# Designing an antibody against the phage protein Eaf

A tryptophan on a helix, with acidic side chains close by, is the landmark of this site on the Eaf protein of a Salmonella phage. The binder is an antibody Fv, made of heavy (HC) and light (LC) chain variable domains.

Target sequence: MSNIDKLNDHELVDLKRDIERELKRRAEGPKITTYYVVSCITDAQHFTDMDCALRCLKRVTEDLMEWVAESPENRDYVNRCTGIVGAKLQVEEMNLDHFNMCVAEKYFDDICYPPETAQ

Starting design: VH: QVQLQQSGPRLVRPSQTLSLTCAISGDSITTGGRDWSWIRQSPSRGLEWLGRTYPGPRQSNDYAVSVKSRITVNPDTSRNQFTLQLNSVTPEDTALYYCARGRRGYSLFSYYFDYWGQGTLVTVSS VL: QSALTQPASVSGSPGQSITISCTGTSSDVGFGKAVSWYQQHPDKAPKVLLYEVSKRPSGVSSRFSGSKSGNTASLTISGLQAEDQADYHCSSRTIDGLWVFGGGTKLTVL

Every verdict on binding comes from a predicted interface, so structures and outcomes alike are computed, not measured. Numbering is sequential along each chain rather than by an antibody scheme. Binder residues carry HC or LC, and all others are the target's.

At the start, the landmark W67 meets LC F31 of CDR-L1. CDR-H1 runs along the stretch from E105 to D109, CDR-H3 reaches the helix bearing R59, V60 and D63, and CDR-L3 lies against I41, T42 and D43. Each round modifies the best design so far.

## Round 1: HC R58S

The CDR-H2 swap HC R58S leaves the design about as likely to bind, by the model. The arginine only grazes target Y35, and the serine finds no lasting partner, so there seems little to lose. Arginine stays.

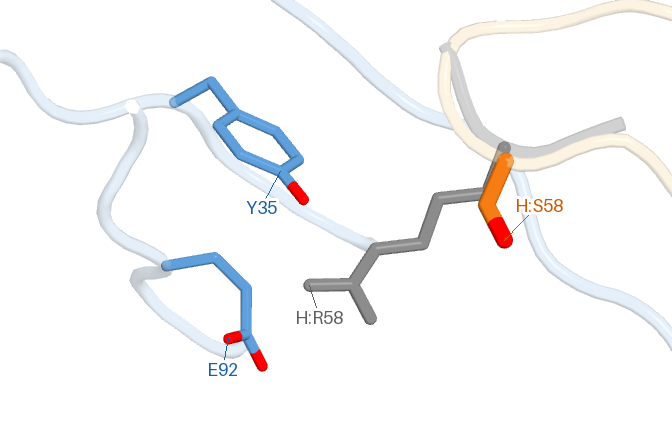
HC R58S near target Y35 and E92, with the old side chain gray, the new one orange and target residues blue. In every panel, a dashed line is a polar contact in that particular model; the text follows the consensus of the predictions, so the two can differ.

## Round 2: HC S107R

With HC S107R in CDR-H3, the model finds binding more likely. The serine hardly reaches D63, whereas arginine lies against it and forms salt bridges with D63 and E66. Pairing with this acidic helix apparently outweighs the nearby positive charge of R59. The swap is kept.

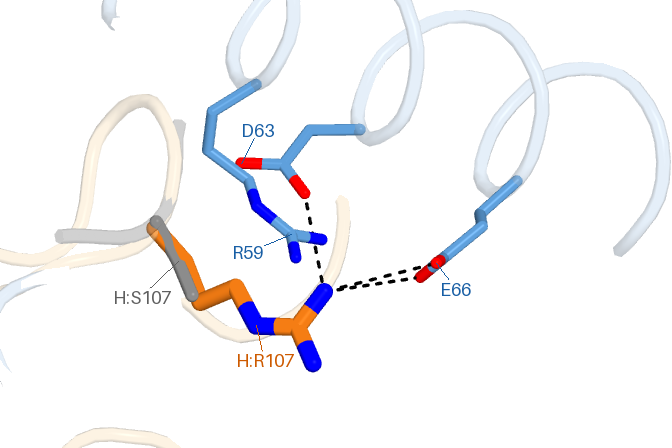
HC S107R with target R59, D63 and E66.

## Round 3: HC G32N

HC G32N, in CDR-H1, makes the design far less likely to bind, by the model. The glycine forms a backbone-to-backbone hydrogen bond with K106. The variant cannot be placed reliably on the target, so it offers no contacts to compare. Perhaps this close approach needs glycine's small size or backbone freedom. Glycine stays.

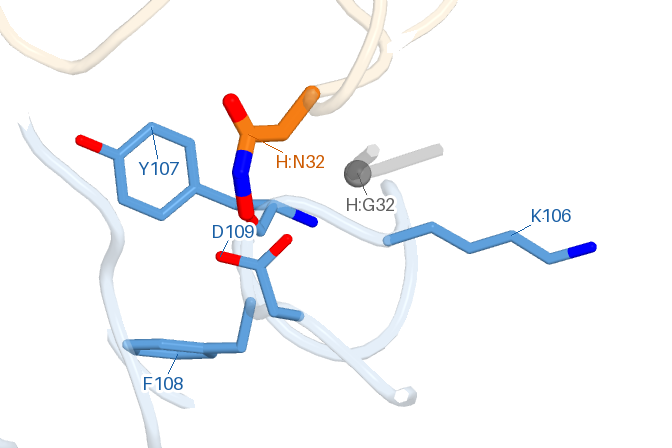
HC G32N with target K106, Y107, F108 and D109.

## Round 4: HC T31D, P57M and R58Y

Combining HC T31D in CDR-H1 with HC P57M and HC R58Y in CDR-H2 barely moves the predicted chance of binding. The aspartate pairs with K106 but sits near the like-charged E105. Methionine keeps proline's contacts with H46 and F108, trading Y107 for Y35, M94 and C102, and the tyrosine hydrogen-bonds to target Y35. Gains and costs may cancel, and none of the swaps is kept.

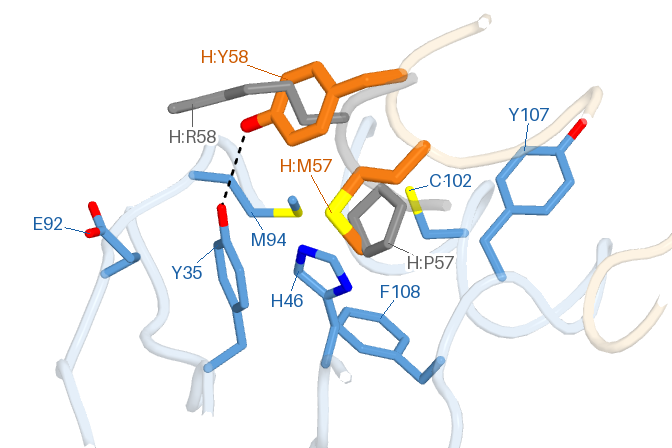
HC P57M and HC R58Y with target Y35, H46, E92, M94, C102, Y107 and F108.

## Round 5: HC Y106D and LC G32L

After HC Y106D in CDR-H3 and LC G32L in CDR-L1, binding is about as likely as before, by the model. Aspartate gives up tyrosine's contacts with R59 and P114 but hydrogen-bonds to Y113. Leucine reaches D63, where glycine only brushed W67. The antibody also shifts, blurring each swap's effect. Neither is kept.

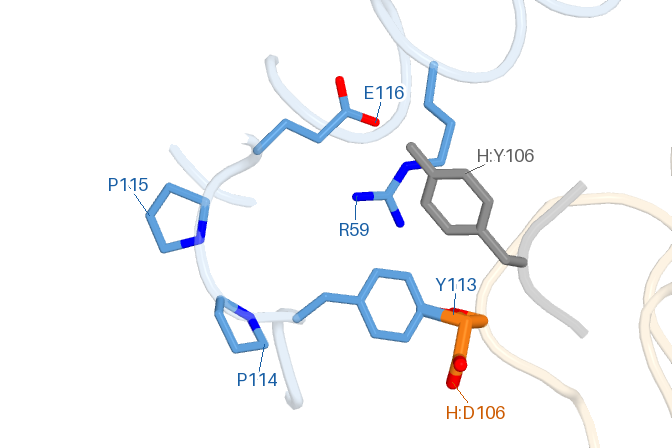
HC Y106D with target R59, Y113, P114, P115 and E116.

## Round 6: HC T31Y, G33K and D35R

The CDR-H1 swaps HC T31Y, HC G33K and HC D35R together make binding more likely, by the model. Tyrosine rests on K106, which threonine only skimmed. Lysine lies along D109 and I111, replacing glycine's backbone hydrogen bond to D109. Where aspartate had no steady partner, arginine forms a salt bridge with D43 and a hydrogen bond to the A44 backbone.

Added positive charge plausibly suits this acidic surface, though this round cannot divide the credit. All three swaps carry forward.

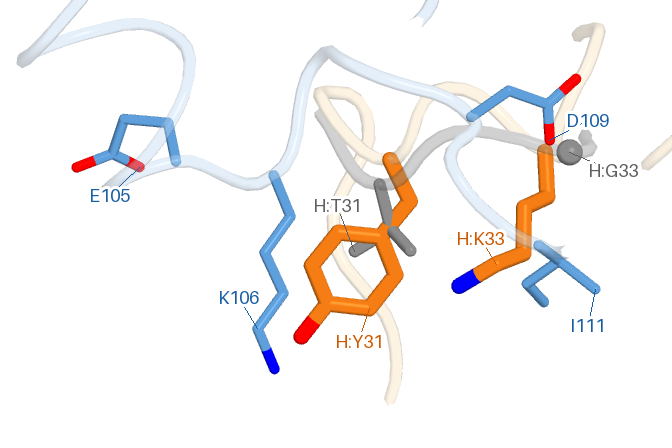
HC G33K and HC T31Y with target E105, K106, D109 and I111.

## Round 7: HC R35Y

HC R35Y lowers the predicted likelihood of binding. Tyrosine loses arginine's links to D43 and A44 and makes no stable contact of its own, and the antibody moves on the target. This lone swap suggests that the arginine helps anchor the complex, and it stays.

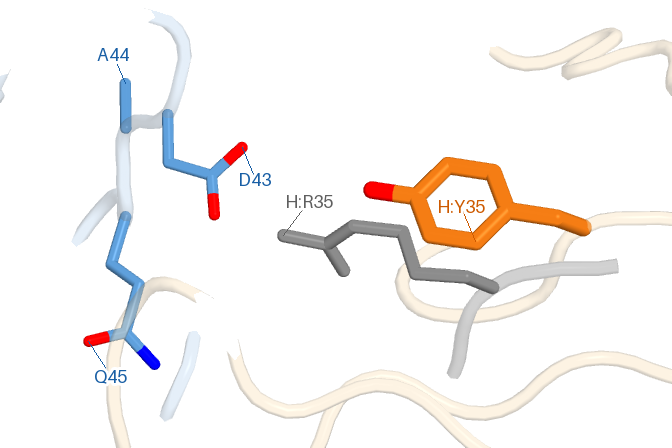
HC R35Y with target D43, A44 and Q45.

## Round 8: HC G32V, HC P57N and LC I95V

A design carrying HC G32V, HC P57N and the CDR-L3 swap LC I95V is far less likely to bind, by the model. Beforehand, the glycine bonds to the K106 backbone, the proline sits against H46, Y107 and F108, and the isoleucine meets W67 and Y77. Afterward, no trustworthy arrangement emerges. Round 3 makes the loss of glycine the leading suspect, although the other swaps may contribute. All are dropped.

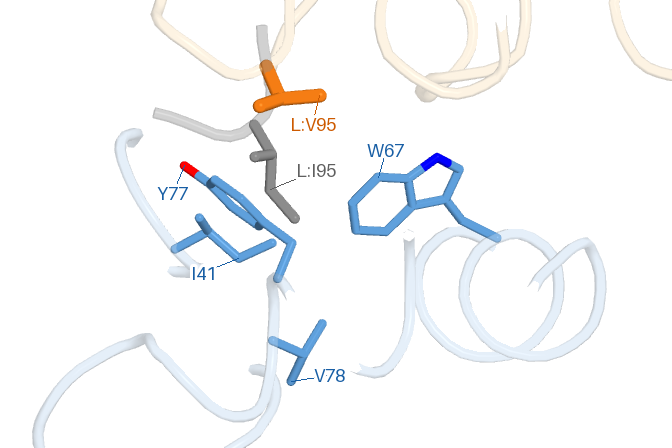
LC I95V with target I41, W67, Y77 and V78.

## Round 9: HC T30V and R107H

Pairing HC T30V in CDR-H1 with HC R107H leaves the modelled chance of binding essentially level. Valine still touches E105 and Y107 but lacks threonine's hydrogen bond to the E105 backbone. Histidine replaces arginine's salt bridge to D63 with a hydrogen bond and avoids the like charge near R59, so another polar partner for D63 may serve. Neither swap is adopted.

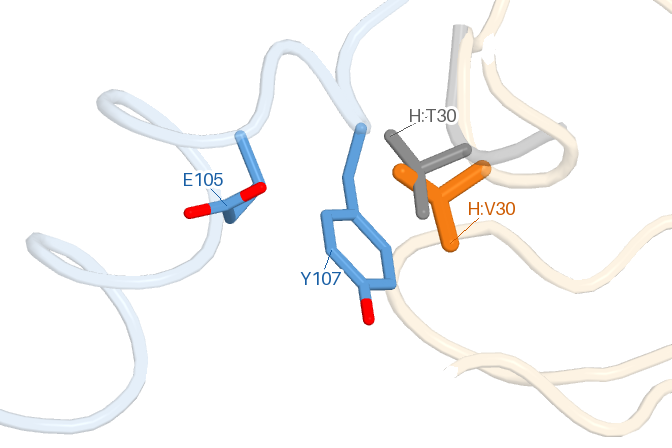
HC T30V with target E105 and Y107.

## Round 10: LC G32F

LC G32F makes the design slightly more likely to bind, by the model. Glycine scarcely meets W67, while the phenylalanine ring settles against D63. The extra packing probably helps only modestly, since leucine reached the same residue in round 5 with no net gain for that pair of swaps. Phenylalanine is kept.

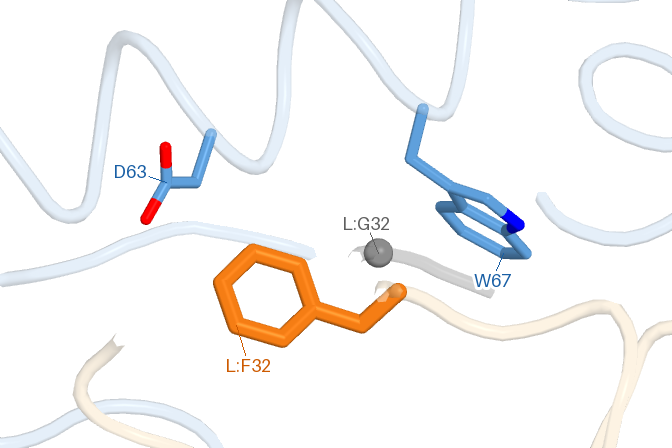
LC G32F with target D63 and W67.

## Round 11: LC G97I

With LC G97I in CDR-L3, the model sees binding as about equally likely. Isoleucine presses on T42 and D43, where glycine only grazed T42. Meanwhile, CDR-H3 loses some packing on V60 and D63, which may offset the gain. Glycine stays.

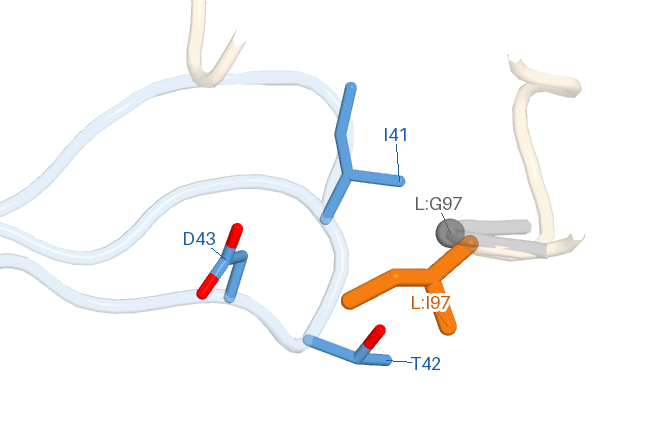
LC G97I with target I41, T42 and D43.

## Round 12: HC R35D and LC F32G

HC R35D and LC F32G restore two starting residues, and binding becomes far less likely, by the model. Arginine's bonds to D43 and A44 vanish, as does phenylalanine's contact with D63, and the antibody repositions. Rounds 7 and 10 suggest that arginine is the larger loss, and aspartate may also be repelled by D43. Both swaps are discarded.

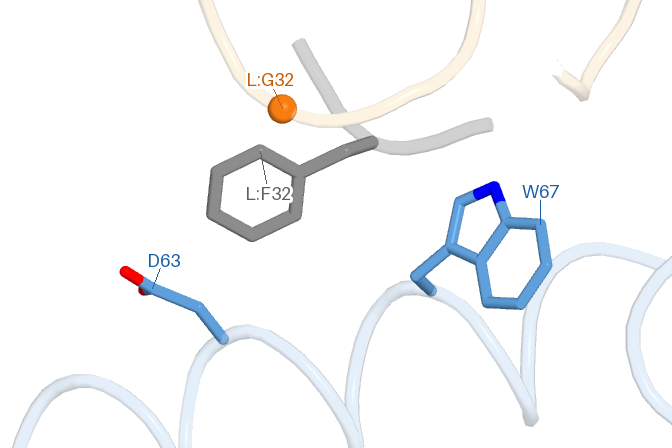
LC F32G with target D63 and W67.

## Round 13: HC L108A and LC D96F

Together, HC L108A in CDR-H3 and LC D96F in CDR-L3 raise the predicted likelihood of binding. Leucine lay against Q45, C56 and V60, whereas alanine touches R59 and Y113. Phenylalanine loses aspartate's backbone hydrogen bond to T42 and only skims I41, T42 and Y77.

Elsewhere, LC F31 gains L64 and LC F32 gains C40. The smaller CDR-H3 residue may let CDR-L1 settle in, or removing a negative charge may suit the acidic target. Both swaps carry forward.

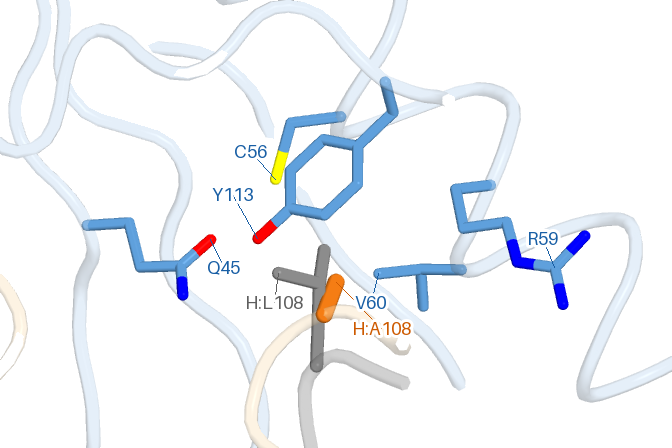
HC L108A with target Q45, C56, R59, V60 and Y113.

## Round 14: HC Y106D

Tried alone, HC Y106D leaves the design about as likely to bind, by the model. Tyrosine's contact with P115 gives way to a hydrogen bond from the aspartate's backbone to R59. As in round 5, the ring appears dispensable, but without a gain the tyrosine stays.

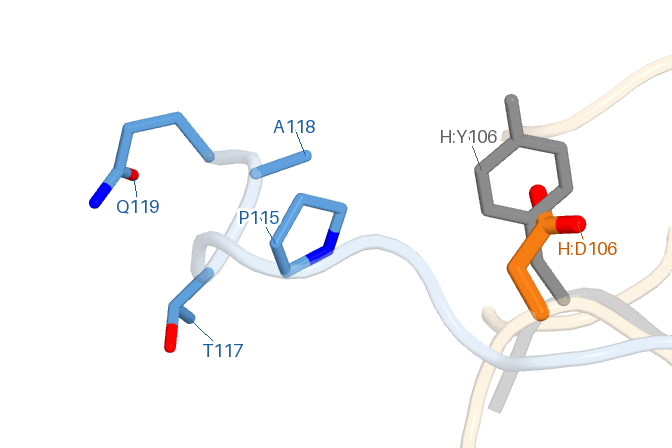
HC Y106D with target P115, T117, A118 and Q119.

## Round 15: LC F31W and I95V

With LC F31W and LC I95V, the model rates binding slightly more likely. Tryptophan keeps phenylalanine's contacts with L64 and W67 and extends to C40, V60 and G86. Valine meets W67 and Y77 just as isoleucine did. Fuller coverage of a hydrophobic patch is a plausible cause, though neither swap is tested alone. Both are kept.

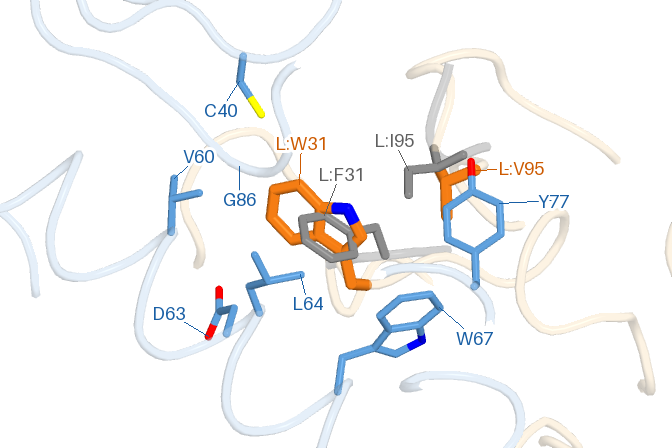
LC F31W and LC I95V with target C40, V60, D63, L64, W67, Y77 and G86.

## Round 16: HC A108L and LC V95I

HC A108L and LC V95I bring back two starting residues, and the design is less likely to bind, by the model. Isoleucine has the same partners as valine. Leucine regains C56 and V60 but leaves Y113, while HC R104 loses its hydrogen bond to Y113 and HC Y106 parts from P115. The contacts point to leucine's bulk disturbing CDR-H3, without proving it. Alanine and valine stay.

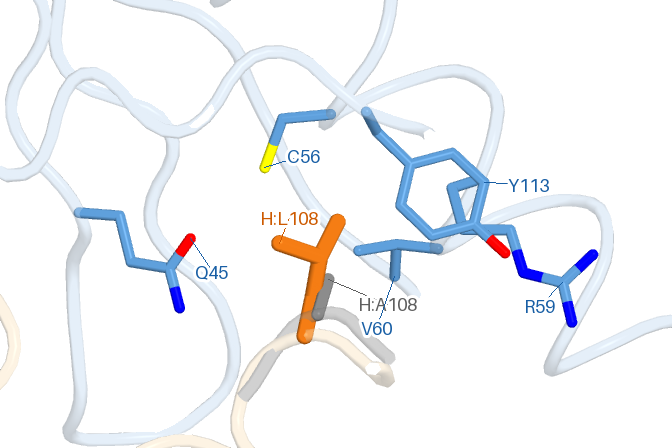
HC A108L with target Q45, C56, R59, V60 and Y113.

## Round 17: HC R104M

The CDR-H3 swap HC R104M makes little difference to the predicted chance of binding. Methionine loses arginine's salt bridge with D109 and hydrogen bond to Y113, but still lies against I111 and Y113 and adds Q119. A long side chain may matter more here than its charge. Arginine stays.

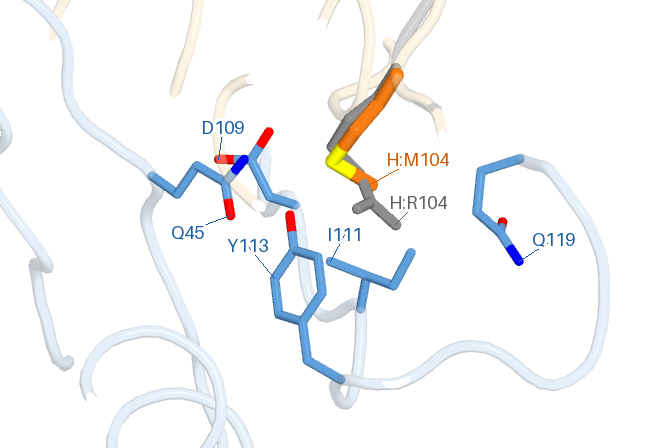
HC R104M with target Q45, D109, I111, Y113 and Q119.

## The resulting design

The best design overall comes from round 15 and is far more likely to bind than the start, by the model. It carries HC T31Y, G33K, D35R, S107R and L108A, along with LC F31W, G32F, I95V and D96F. Its interface is predicted with confidence.

Final design: VH: QVQLQQSGPRLVRPSQTLSLTCAISGDSITYGKRRWSWIRQSPSRGLEWLGRTYPGPRQSNDYAVSVKSRITVNPDTSRNQFTLQLNSVTPEDTALYYCARGRRGYRAFSYYFDYWGQGTLVTVSS VL: QSALTQPASVSGSPGQSITISCTGTSSDVGWFKAVSWYQQHPDKAPKVLLYEVSKRPSGVSSRFSGSKSGNTASLTISGLQAEDQADYHCSSRTVFGLWVFGGGTKLTVL

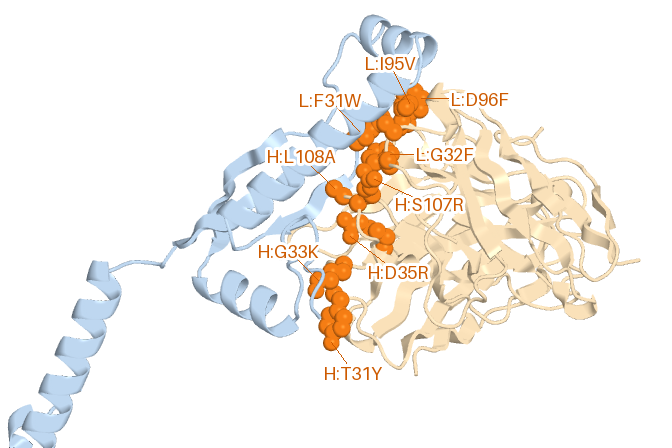
The whole final complex, with the target pale blue, the binder pale orange and side chains that differ from the start as orange spheres.

## What this target wants from a binder

The predictions favor positive side chains facing the target's acids. The clearest case is arginine at HC 35, which joins HC R52 and LC R93 around D43. Arginine at HC 107 is preferred to serine beside D63 and E66, although histidine appears tolerated.

They also favor hydrophobic cover around W67 and C40. Phenylalanine at LC 32 gives a small predicted gain, as does tryptophan at LC 31 together with valine at LC 95. HC F109 and HC P57 supply further packing, though neither is varied alone.

Some positions seem best kept small. Glycine at HC 32 bonds to the K106 backbone, and both designs that replace it fare far worse in the model. Alanine at HC 108 comes out ahead of leucine in both comparisons, each involving another swap.

The predictions therefore argue against adding a side chain at HC 32, putting tyrosine or aspartate at HC 35 and, less certainly, restoring bulk at HC 108. HC 58, HC 104, HC 106 and LC 97 tolerate the swaps tried, but new contacts there do not by themselves make predicted binding more likely.